The target is a pyridoxamine 5'-phosphate oxidase putative domain-containing protein from unclassified Candidatus Accumulibacter, possibly just one domain of it.

Target sequence: MDHASELVLDAAQIDFVCGGVSISAASCRADGLPSLMRAVGCRVAADRRTLNVLLAATPGAGVLDDVRQSGAVAVVFSQPSTHRTLQIKGRDARVVPPEAGDAELAARYRDAFVDELRPLGYPEHVIRTVLGWPADDLVVLQFTAHALFVQTPGPRAGEALAEGGVGGGAGSAGSGGAR

Starting binder sequence: MEELVEKLYREIIESRDEEDFFSVDLRDRFFSYSFLSGFSKEERREFLNKLKERASERGNEKAKKALEQIEKYL

Here is the predicted structure of the unmutated complex.
Amino acid sequence: MDHASELVLDAAQIDFVCGGVSISAASCRADGLPSLMRAVGCRVAADRRTLNVLLAATPGAGVLDDVRQSGAVAVVFSQPSTHRTLQIKGRDARVVPPEAGDAELAARYRDAFVDELRPLGYPEHVIRTVLGWPADDLVVLQFTAHALFVQTPGPRAGEALAEGGVGGGAGSAGSGGAR
Amino acid sequence: MEELVEKLYREIIESRDEEDFFSVDLRDRFFSYSFLSGFSKEERREFLNKLKERASERGNEKAKKALEQIEKYL
């Protein structure tokens, strides 16, 4: 039976991307340089594969324009204290309005990020200023996880953890591998 | 490469974040752009070196110091 594999995040991955980690959302149109914006939170749907990445629309306009054109998104989640890094890519990204509770989610994310950076010596007021946004400027990049990559420095950097349905360019061309 | 170096360097000077957060934000942007561009380890080193050259040419010691700290994560 030929089925495309569905990529789902495990519980540890969900805890990581929804926690107080640094979040960078990026997109790109054909032949263009990537656009990049710091996000202010992430929630993962009950299907464990639909990601909703929150960002401020005004400073993120470049990323939003590129997502609207291409549907392409890459999000890098990185823990500042350890540099543990996970990259998640999607190809069906859309810009959607925030849900009720997303302003509170962004506030909880800000608190968690402050807690993550405080032992590293970063003042709380600086972090809160960098992550400040008007509540009515919040939008969501919604996408299905298409590929996951470890980008933590070390021997596994660049390793694909999972890819939807086919192997990517992460190694020699393994046809139809058990991914 | 040169276009991305100019893009990130412009973001560095335009951002003007508080010095305390500057190095975290710079590191995040550096690696995100590297991963999105598919840079090899050697290309990441070249990218970093070119950014350091810009910072030195412009006398931006804060940027140069932050960029030097990125070296340990390449």
């Amino acid at each position: 039976m030929d089925h495309a594999s569905e990529l789902v995040l495990d519980a540890a991955q969900i805890d990581f991307v929804c926690g107080g980690v640094s979040i960078s959302a990026a997109s790109c149109r054909a032949d263009g340089l990537p656009s990049l914006m710091r996000a202010v939170g992430c929630r993962v749907a009950a299907d464990r594969r639909t990601l909703n990445v929150l960002l401020a629309a005004t400073p993120g306009a470049g990323v939003l324009d590129d997502v609207r054109q291409s549907g392409a998104v890459a999000v890098v989640f990185s823990q500042p204290s350890t540099h543990r890094t996970l990259q998640i890519k999607g190809r069906d990204a859309r810009v959607v309005p925030p849900e009720a509770g997303d302003a509170e989610l962004a506030a909880r994310y800000r608190d968690a990020f402050v807690d993550e950076l405080r032992p590293l010596g970063y003042p709380e007021h600086v972090i809160r200023t960098v992550l400040g946004w008007p509540a009515d400027d919040l939008v969501v990049l919604q996408f299905t996880a298409h590929a996951l990559f470890v980008q933590t420095p070390g021997p596994r950097a660049g390793e694909a953890l999972a890819e939807g349905g086919v192997g990517g360019g992460a190694g020699s061309a393994g046809s139809g591998g058990a991914r | 490469m040169e276009e991305l170096v100019e893009k990130l360097y412009r973001e560095i000077i335009e951002s003007r974040d508080e010095e305390d957060f500057f190095s975290v934000d710079l590191r995040d942007r550096f690696f995100s752009y590297s991963f999105l561009s598919g840079f090899s380890k050697e290309e990441r080193r070249e990218f970093l070196n070119k950014l350091k050259e810009r910072a030195s040419e412009r006398g931006n010691e804060k940027a140069k110091k932050a960029l030097e700290q990125i070296e340990k994560y390449l």

Every structure described here, and every gain, loss or tie in binding, is a computational estimate rather than a measurement.

## Variant 1: F21M

When it comes to F21M, predicted binding to the target gets worse. In the starting design, the binder's loop residue Phe21 lies against the target's Arg38, Phe113 and Val130. Methionine keeps the two hydrophobic contacts but loses Arg38, perhaps because a flat ring covers an arginine better than a thin, flexible chain does. The binder's Ser32 also loses its packing against the target's Leu36. The starting design remains the running best.

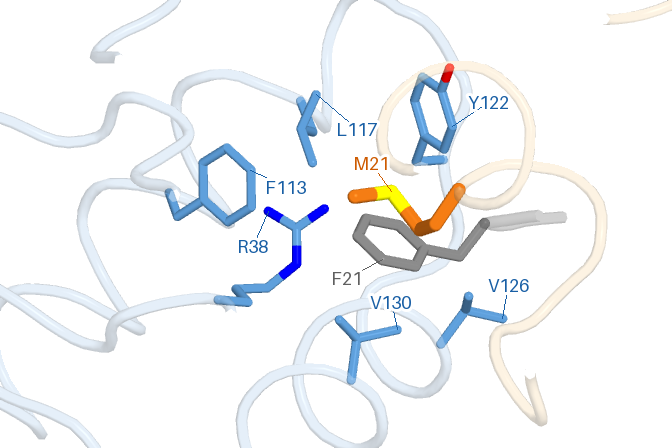
F21M near the target's Arg38, Phe113 and Val130, with the old side chain in gray, the new one in orange and target residues in blue. Throughout, dashed lines are the polar contacts of just the one model drawn; the description keeps to bonds found in a majority of the models.

## Variant 2: L4N, L36P and Y73Q

When L4N, L36P and Y73Q are introduced into the running best, modelled binding declines sharply. Beforehand, the binder's Leu4 meets the target's Leu33 and Pro34, its Leu36 meets Ala26 and Pro34, and its Tyr73 meets His83. The variant cannot be placed reliably on the target, so its contacts are unknown. Proline lacks the backbone NH that a helix needs and could distort helix 2, but two other packing residues turn polar at the same time, so no single change can be blamed.

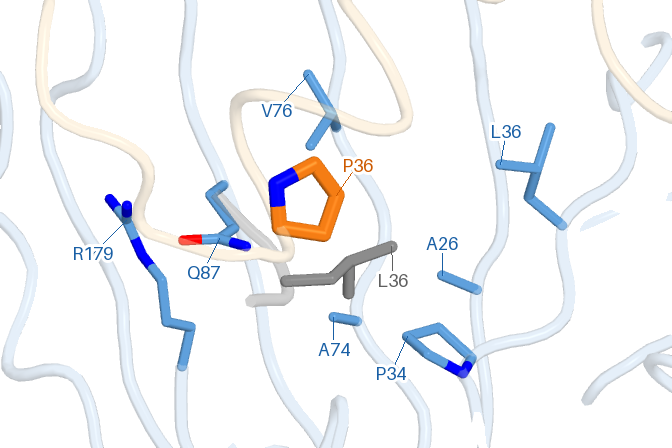
L36P with the target's Ala26, Pro34, Leu36 and Val76 among its neighbors.

## Variant 3: S23P

With S23P, the binder's predicted affinity for the target rises. The binder's Ser23, at the start of helix 2, has no lasting contact, whereas Pro23 rests against the target's Tyr122. Proline is well tolerated in a helix's first turn, and its ring pairs well with an aromatic face, so both may contribute. The gain comes even though the binder's Glu18 leaves the target's Val126 and its Phe21 leaves Phe113 and Val130. S23P is carried forward.

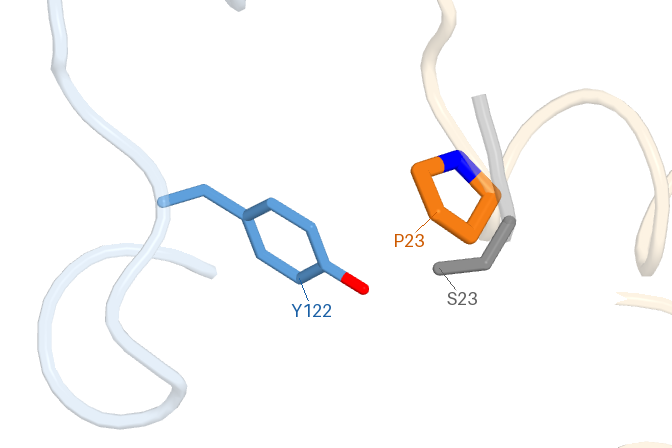
S23P beside the target's Tyr122.

## Variant 4: F21M with Pro23 present

For the F21M variant of the new running best, the computed strength of binding stays about the same. With Pro23 present, neither phenylalanine nor methionine at binder position 21 holds a steady contact. This probably explains why a change that was costly earlier is now neutral: its effect depends on whether the side chain reaches the target. Phe21 stays.

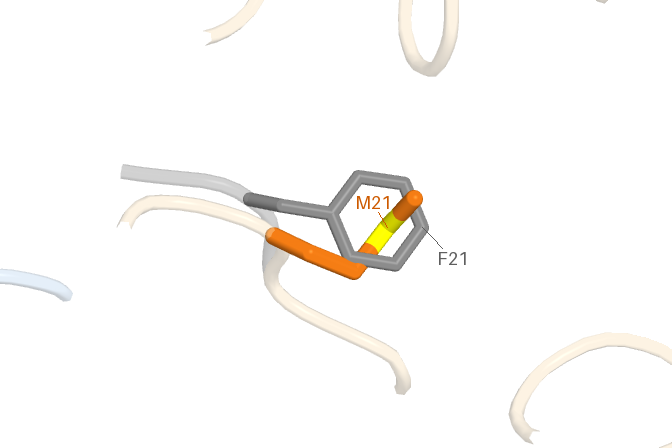
F21M, with no target residue close enough to be drawn.

## Variant 5: K7G

The interaction made by the K7G variant is predicted to lose strength against the running best. The binder's Lys7, in helix 1, lies along the target's Leu33 and hydrogen-bonds to the backbone of Pro34. Lysine can do both because it has a hydrocarbon stem and a polar tip. Glycine does neither and may also loosen the helix. The binder's Ser32 again loses the target's Leu36, and Lys7 is kept.

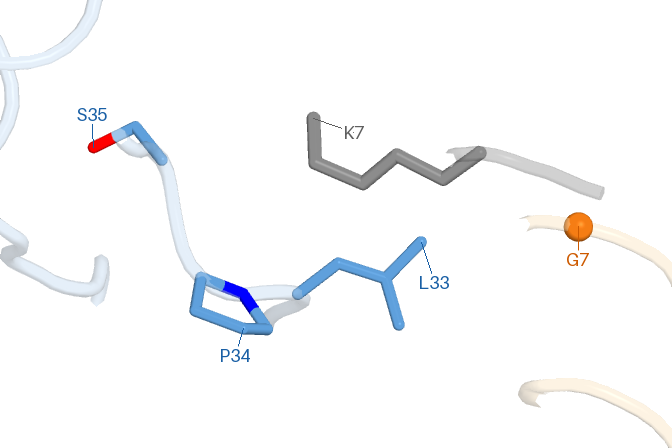
K7G next to the target's Leu33, Pro34 and Ser35.

## Variant 6: L4E, K7F and R16K

Together, L4E, K7F and R16K seem to hurt predicted binding a great deal. Binder position 4 trades the target's Pro34 for Leu33. Phe7 only grazes the target's Leu33, Pro34 and Ser35, and its ring cannot supply lysine's hydrogen bond. Lys16 gives up the faint contact that Arg16 has with the target's Val130.

Helix 2 contacts change too: the binder's Phe35 loses the target's Val76, and its Arg29 comes close to the like-charged Arg38. The lost hydrogen bond echoes K7G, but the three changes cannot be separated, and none is kept.

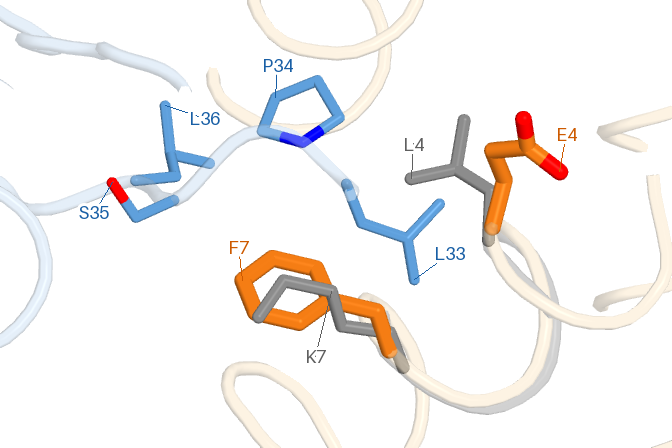
K7F and L4E alongside the target's Leu33, Pro34, Ser35 and Leu36.

## Variant 7: R27A

As for R27A, predicted binding gets much worse. The binder's Arg27 reaches from helix 2 to hydrogen-bond with the backbone of the target's Pro80 and to pack against His83. Alanine is too short for either. The binder's Ser32 and Phe35 also lose the target's Leu36 and Val76, respectively, which suggests that Arg27 helps seat the whole helix in this pose. Arg27 stays.

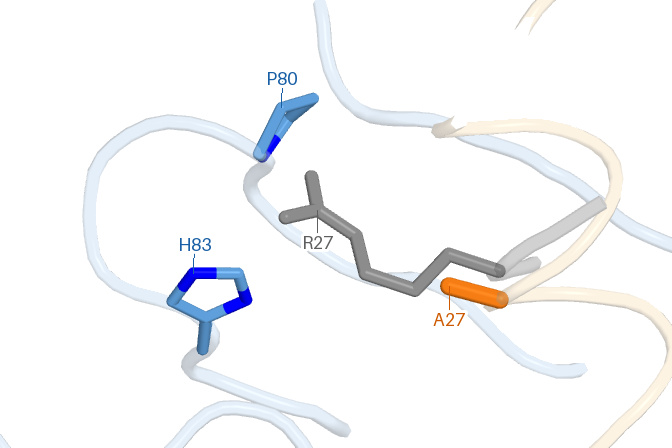
R27A near the target's Pro80 and His83.

## Variant 8: D25S, R29K and Y33E

When D25S, R29K and Y33E enter the running best, modelled binding declines steeply. All three sit in helix 2, where the binder's Asp25 forms a salt bridge with the target's Arg38, Arg29 lies on the target's Leu36, and Tyr33 covers Pro34 and Leu36. No trustworthy pose emerges for the variant. Removing a charge partner while putting a carboxylate over a hydrophobic patch could plausibly explain the loss, though neither effect is isolated.

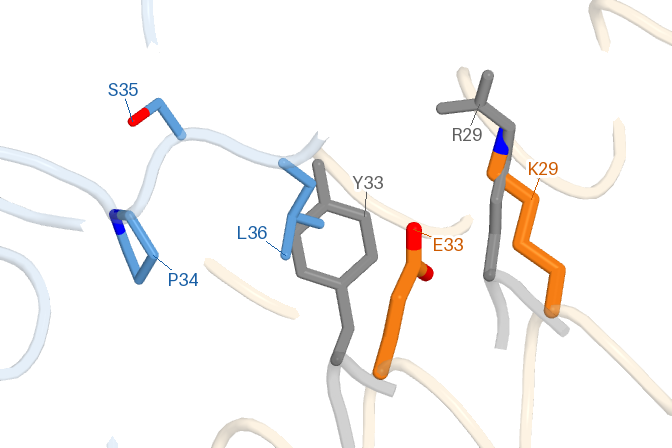
Y33E and R29K by the target's Pro34, Ser35 and Leu36.

## Variant 9: F35A

With F35A, the binder's computed affinity falls a long way. The binder's Phe35, late in helix 2, packs against the target's Val76, on a strand, and Gln151, in a loop. Alanine retains only Gln151. The binder's Leu36 picks up the target's Ala74, but that apparently cannot make up for leaving the hydrophobic Val76 less covered. The change is dropped.

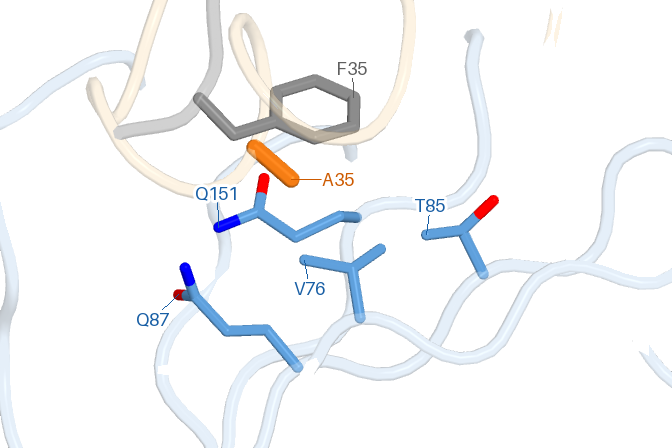
F35A facing the target's Val76, Thr85, Gln87 and Gln151.

## Variant 10: Y33R, L36F and Y73F

For the variant with Y33R, L36F and Y73F, the predicted strength of binding shrinks greatly. In the running best, the binder's Tyr33 contacts the target's Pro34 and Leu36, its Leu36 contacts Ala26 and Pro34, and its Tyr73 contacts His83 and Pro153. The variant's position on the target is too uncertain to read new contacts from. Arginine may suit the hydrophobic patch poorly, and phenylalanine may crowd the space that leucine fills, but these remain guesses. The running best stands.

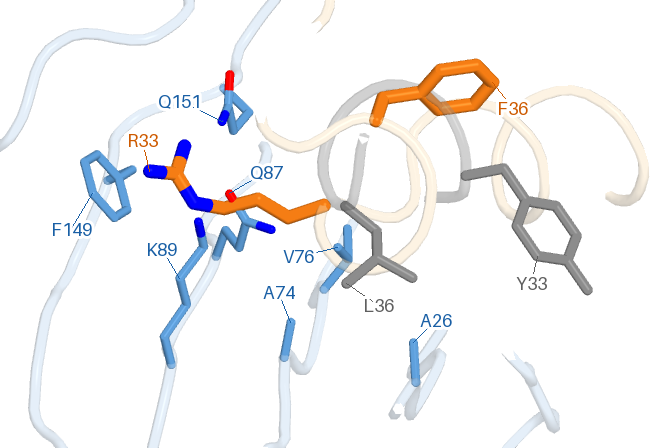
Y33R and L36F, with the variant laid onto the earlier design's pose, near target residues including Ala26, Ala74 and Val76.

## Variant 11: F22M, D25A and F35V

The modelled interaction made by the F22M, D25A and F35V variant loses much strength against the running best. The binder's loop residue Phe22 ordinarily nestles among the target's Leu117, Tyr122 and Val130, while Asp25 pairs with Arg38 and Phe35 meets Val76 and Gln151. The changes remove two rings and a charge, and no dependable binding arrangement is found. Any of them could contribute, and all are discarded.

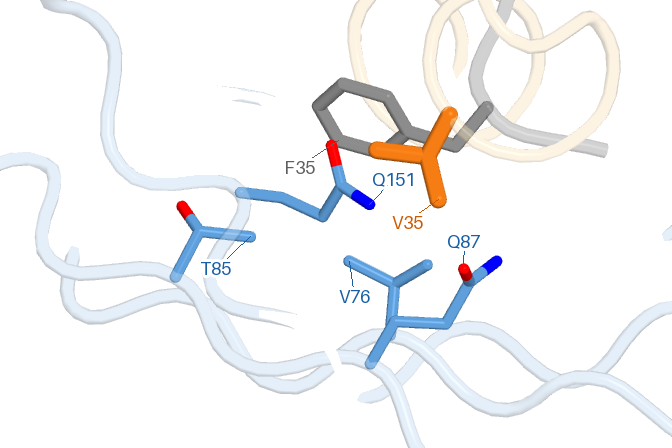
F35V with the target's Val76, Thr85, Gln87 and Gln151.

## Variant 12: F35L

F35L appears to hurt predicted binding. The binder's Leu35 keeps the target's Gln151 but touches Gln87 instead of Val76. The loss is smaller than with alanine, consistent with leucine retaining more bulk. Both replacements lose Val76, which suggests that this position needs a shape that reaches the valine as well as a hydrophobic character. Phe35 stays.

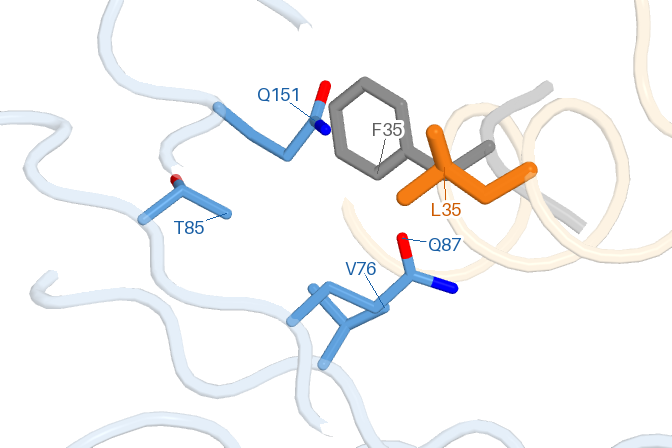
F35L among the target's Val76, Thr85, Gln87 and Gln151.

## Variant 13: Y73H

When it comes to Y73H, computed binding gets worse. The binder's Tyr73, in helix 4, packs against the target's His83 and Pro153. The smaller histidine still touches His83 and even hydrogen-bonds to it, but loses Pro153. The binder's Arg27 also loses its bond to the target's Pro80 backbone, while binder residues 18, 20 and 21 gain contacts. The additions evidently do not repay the losses, so a new hydrogen bond is no guarantee of progress. Tyr73 is kept.

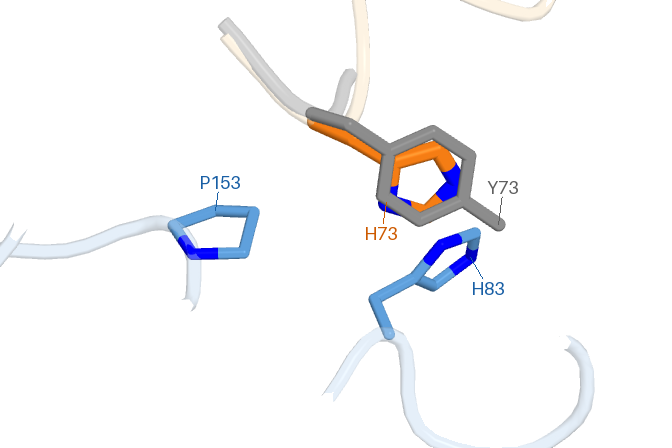
Y73H beside the target's His83 and Pro153.

## Variant 14: D20E, F35I and S37L

When D20E, F35I and S37L are introduced into the running best, predicted binding improves. In the binder's loop, Glu20 just brushes the target's Thr129, where Asp20 has no steady partner. In helix 2, Ile35 preserves the contacts with the target's Val76 and Gln151. Leu37 replaces a serine that has no regular contact and lays a hydrophobic side chain on the target's Pro34 and Leu36.

The pose also shifts. The binder's Tyr33 and Leu36 both reach the target's Ser24, while Arg29 leaves the target's Leu36 and approaches the like-charged Arg38. The binder's Arg27 loses Pro80 and His83, so those contacts seem dispensable in this arrangement. The added hydrophobic packing may drive the gain, but the credit belongs to the set, and all three changes are carried forward.

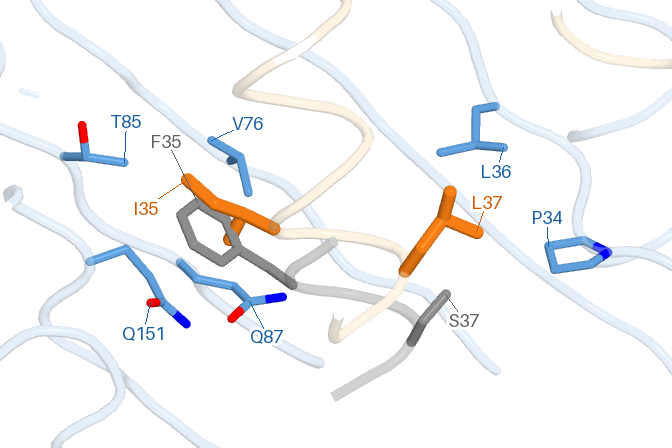
F35I and S37L with the target's Pro34, Leu36, Val76 and Gln151 among the surrounding residues.

## Variant 15: L37K

With L37K, the binder's expected affinity falls. The binder's Lys37 still touches the target's Pro34 and adds a hydrogen bond to the backbone of Gly32, but it loses the target's Leu36, and the binder adopts a different pose. The patch seems to prefer hydrophobic cover to a charged side chain, although the altered pose complicates the comparison. Leu37 stays.

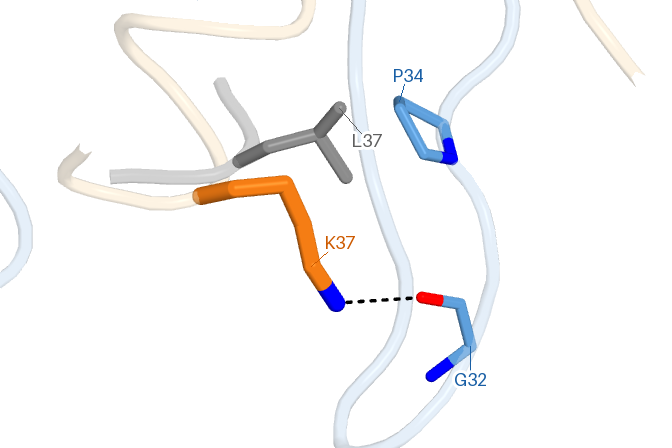
L37K near the target's Gly32 and Pro34, with the old binder laid onto the new pose.

## Variant 16: D25L

For the D25L variant, the predicted strength of binding shrinks. The binder's Leu25 packs on the target's Val130 but cannot form the salt bridge that Asp25 makes with Arg38. The binder's Phe22 loses Val130, and Arg27 regains the target's Pro80 and His83 without rescuing the result. This single change suggests that pairing with the arginine is worth more here than a hydrophobic contact. Asp25 is retained.

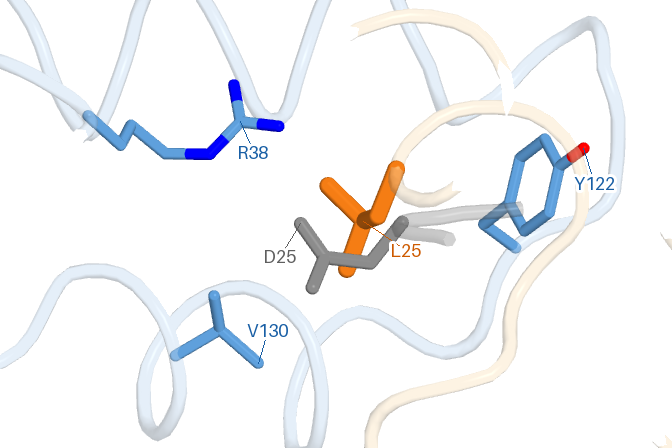
D25L near the target's Arg38, Tyr122 and Val130.

## Variant 17: V24F

The interaction made by the V24F variant is predicted to gain strength over the running best. The binder's Val24, early in helix 2, touches only the target's Tyr122. Phenylalanine keeps that contact and extends to Pro80, Phe113 and Leu117. The larger ring probably fills a hydrophobic pocket that valine leaves partly empty. V24F is carried forward.

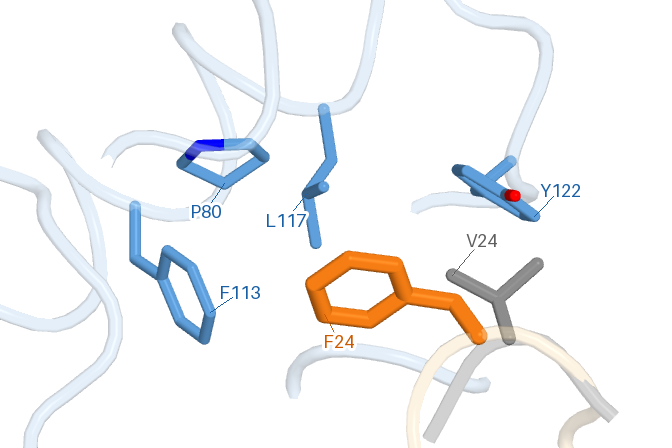
V24F among the target's Pro80, Phe113, Leu117 and Tyr122.

## The resulting design

The overall best design carries D20E, S23P, V24F, F35I and S37L. It is predicted to bind far better than the starting design, and its interface is modelled with confidence.

Final binder sequence: MEELVEKLYREIIESRDEEEFFPFDLRDRFFSYSILLGFSKEERREFLNKLKERASERGNEKAKKALEQIEKYL

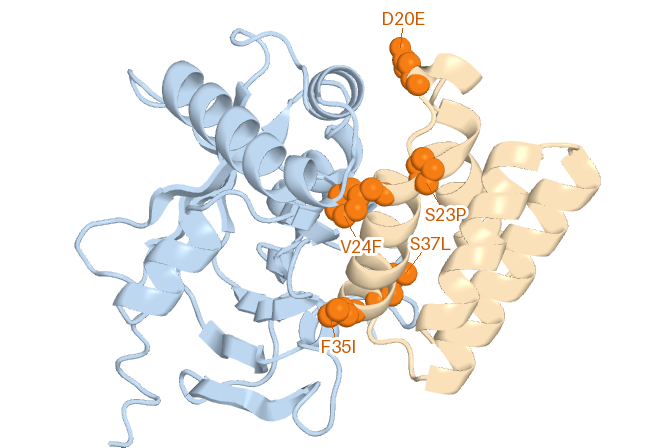
The whole final complex, with the target in pale blue, the binder in pale orange and the side chains that differ from the start as orange spheres.

## What this target wants from a binder

The predictions favor two hydrophobic clusters with acidic residues between them. In the first, aromatic rings at binder positions 22 and 24 cover the target's Pro80, Phe113, Leu117, Tyr122, Val126, Ile127 and Val130. Proline is favored at position 23, although it has no steady target contact in the final model.

In the second, the binder's Tyr33, Ile35, Leu36 and Leu37 cover the target's strands and the nearby Pro34. Position 35 does best with a side chain that reaches the target's Val76, as phenylalanine and isoleucine do, and position 37 prefers leucine to lysine. The binder's Leu36 sits against target residues 24 to 26, 36 and 74 to 76, though neither it nor Tyr33 is ever changed alone.

Between the clusters, the binder's Asp25 and Asp28 form salt bridges with the target's Arg38, and Asp28 also hydrogen-bonds to Ser22. At the edge, the binder's Lys7 packs on the target's Leu33 and bonds to the Pro34 backbone.

The predictions disfavor removing the charge at binder position 25, putting glycine at 7, or using alanine or leucine at 35. They also caution against alanine at 27 and histidine at 73, although both results come from before the pose shifts, and neither position holds a steady contact in the final model.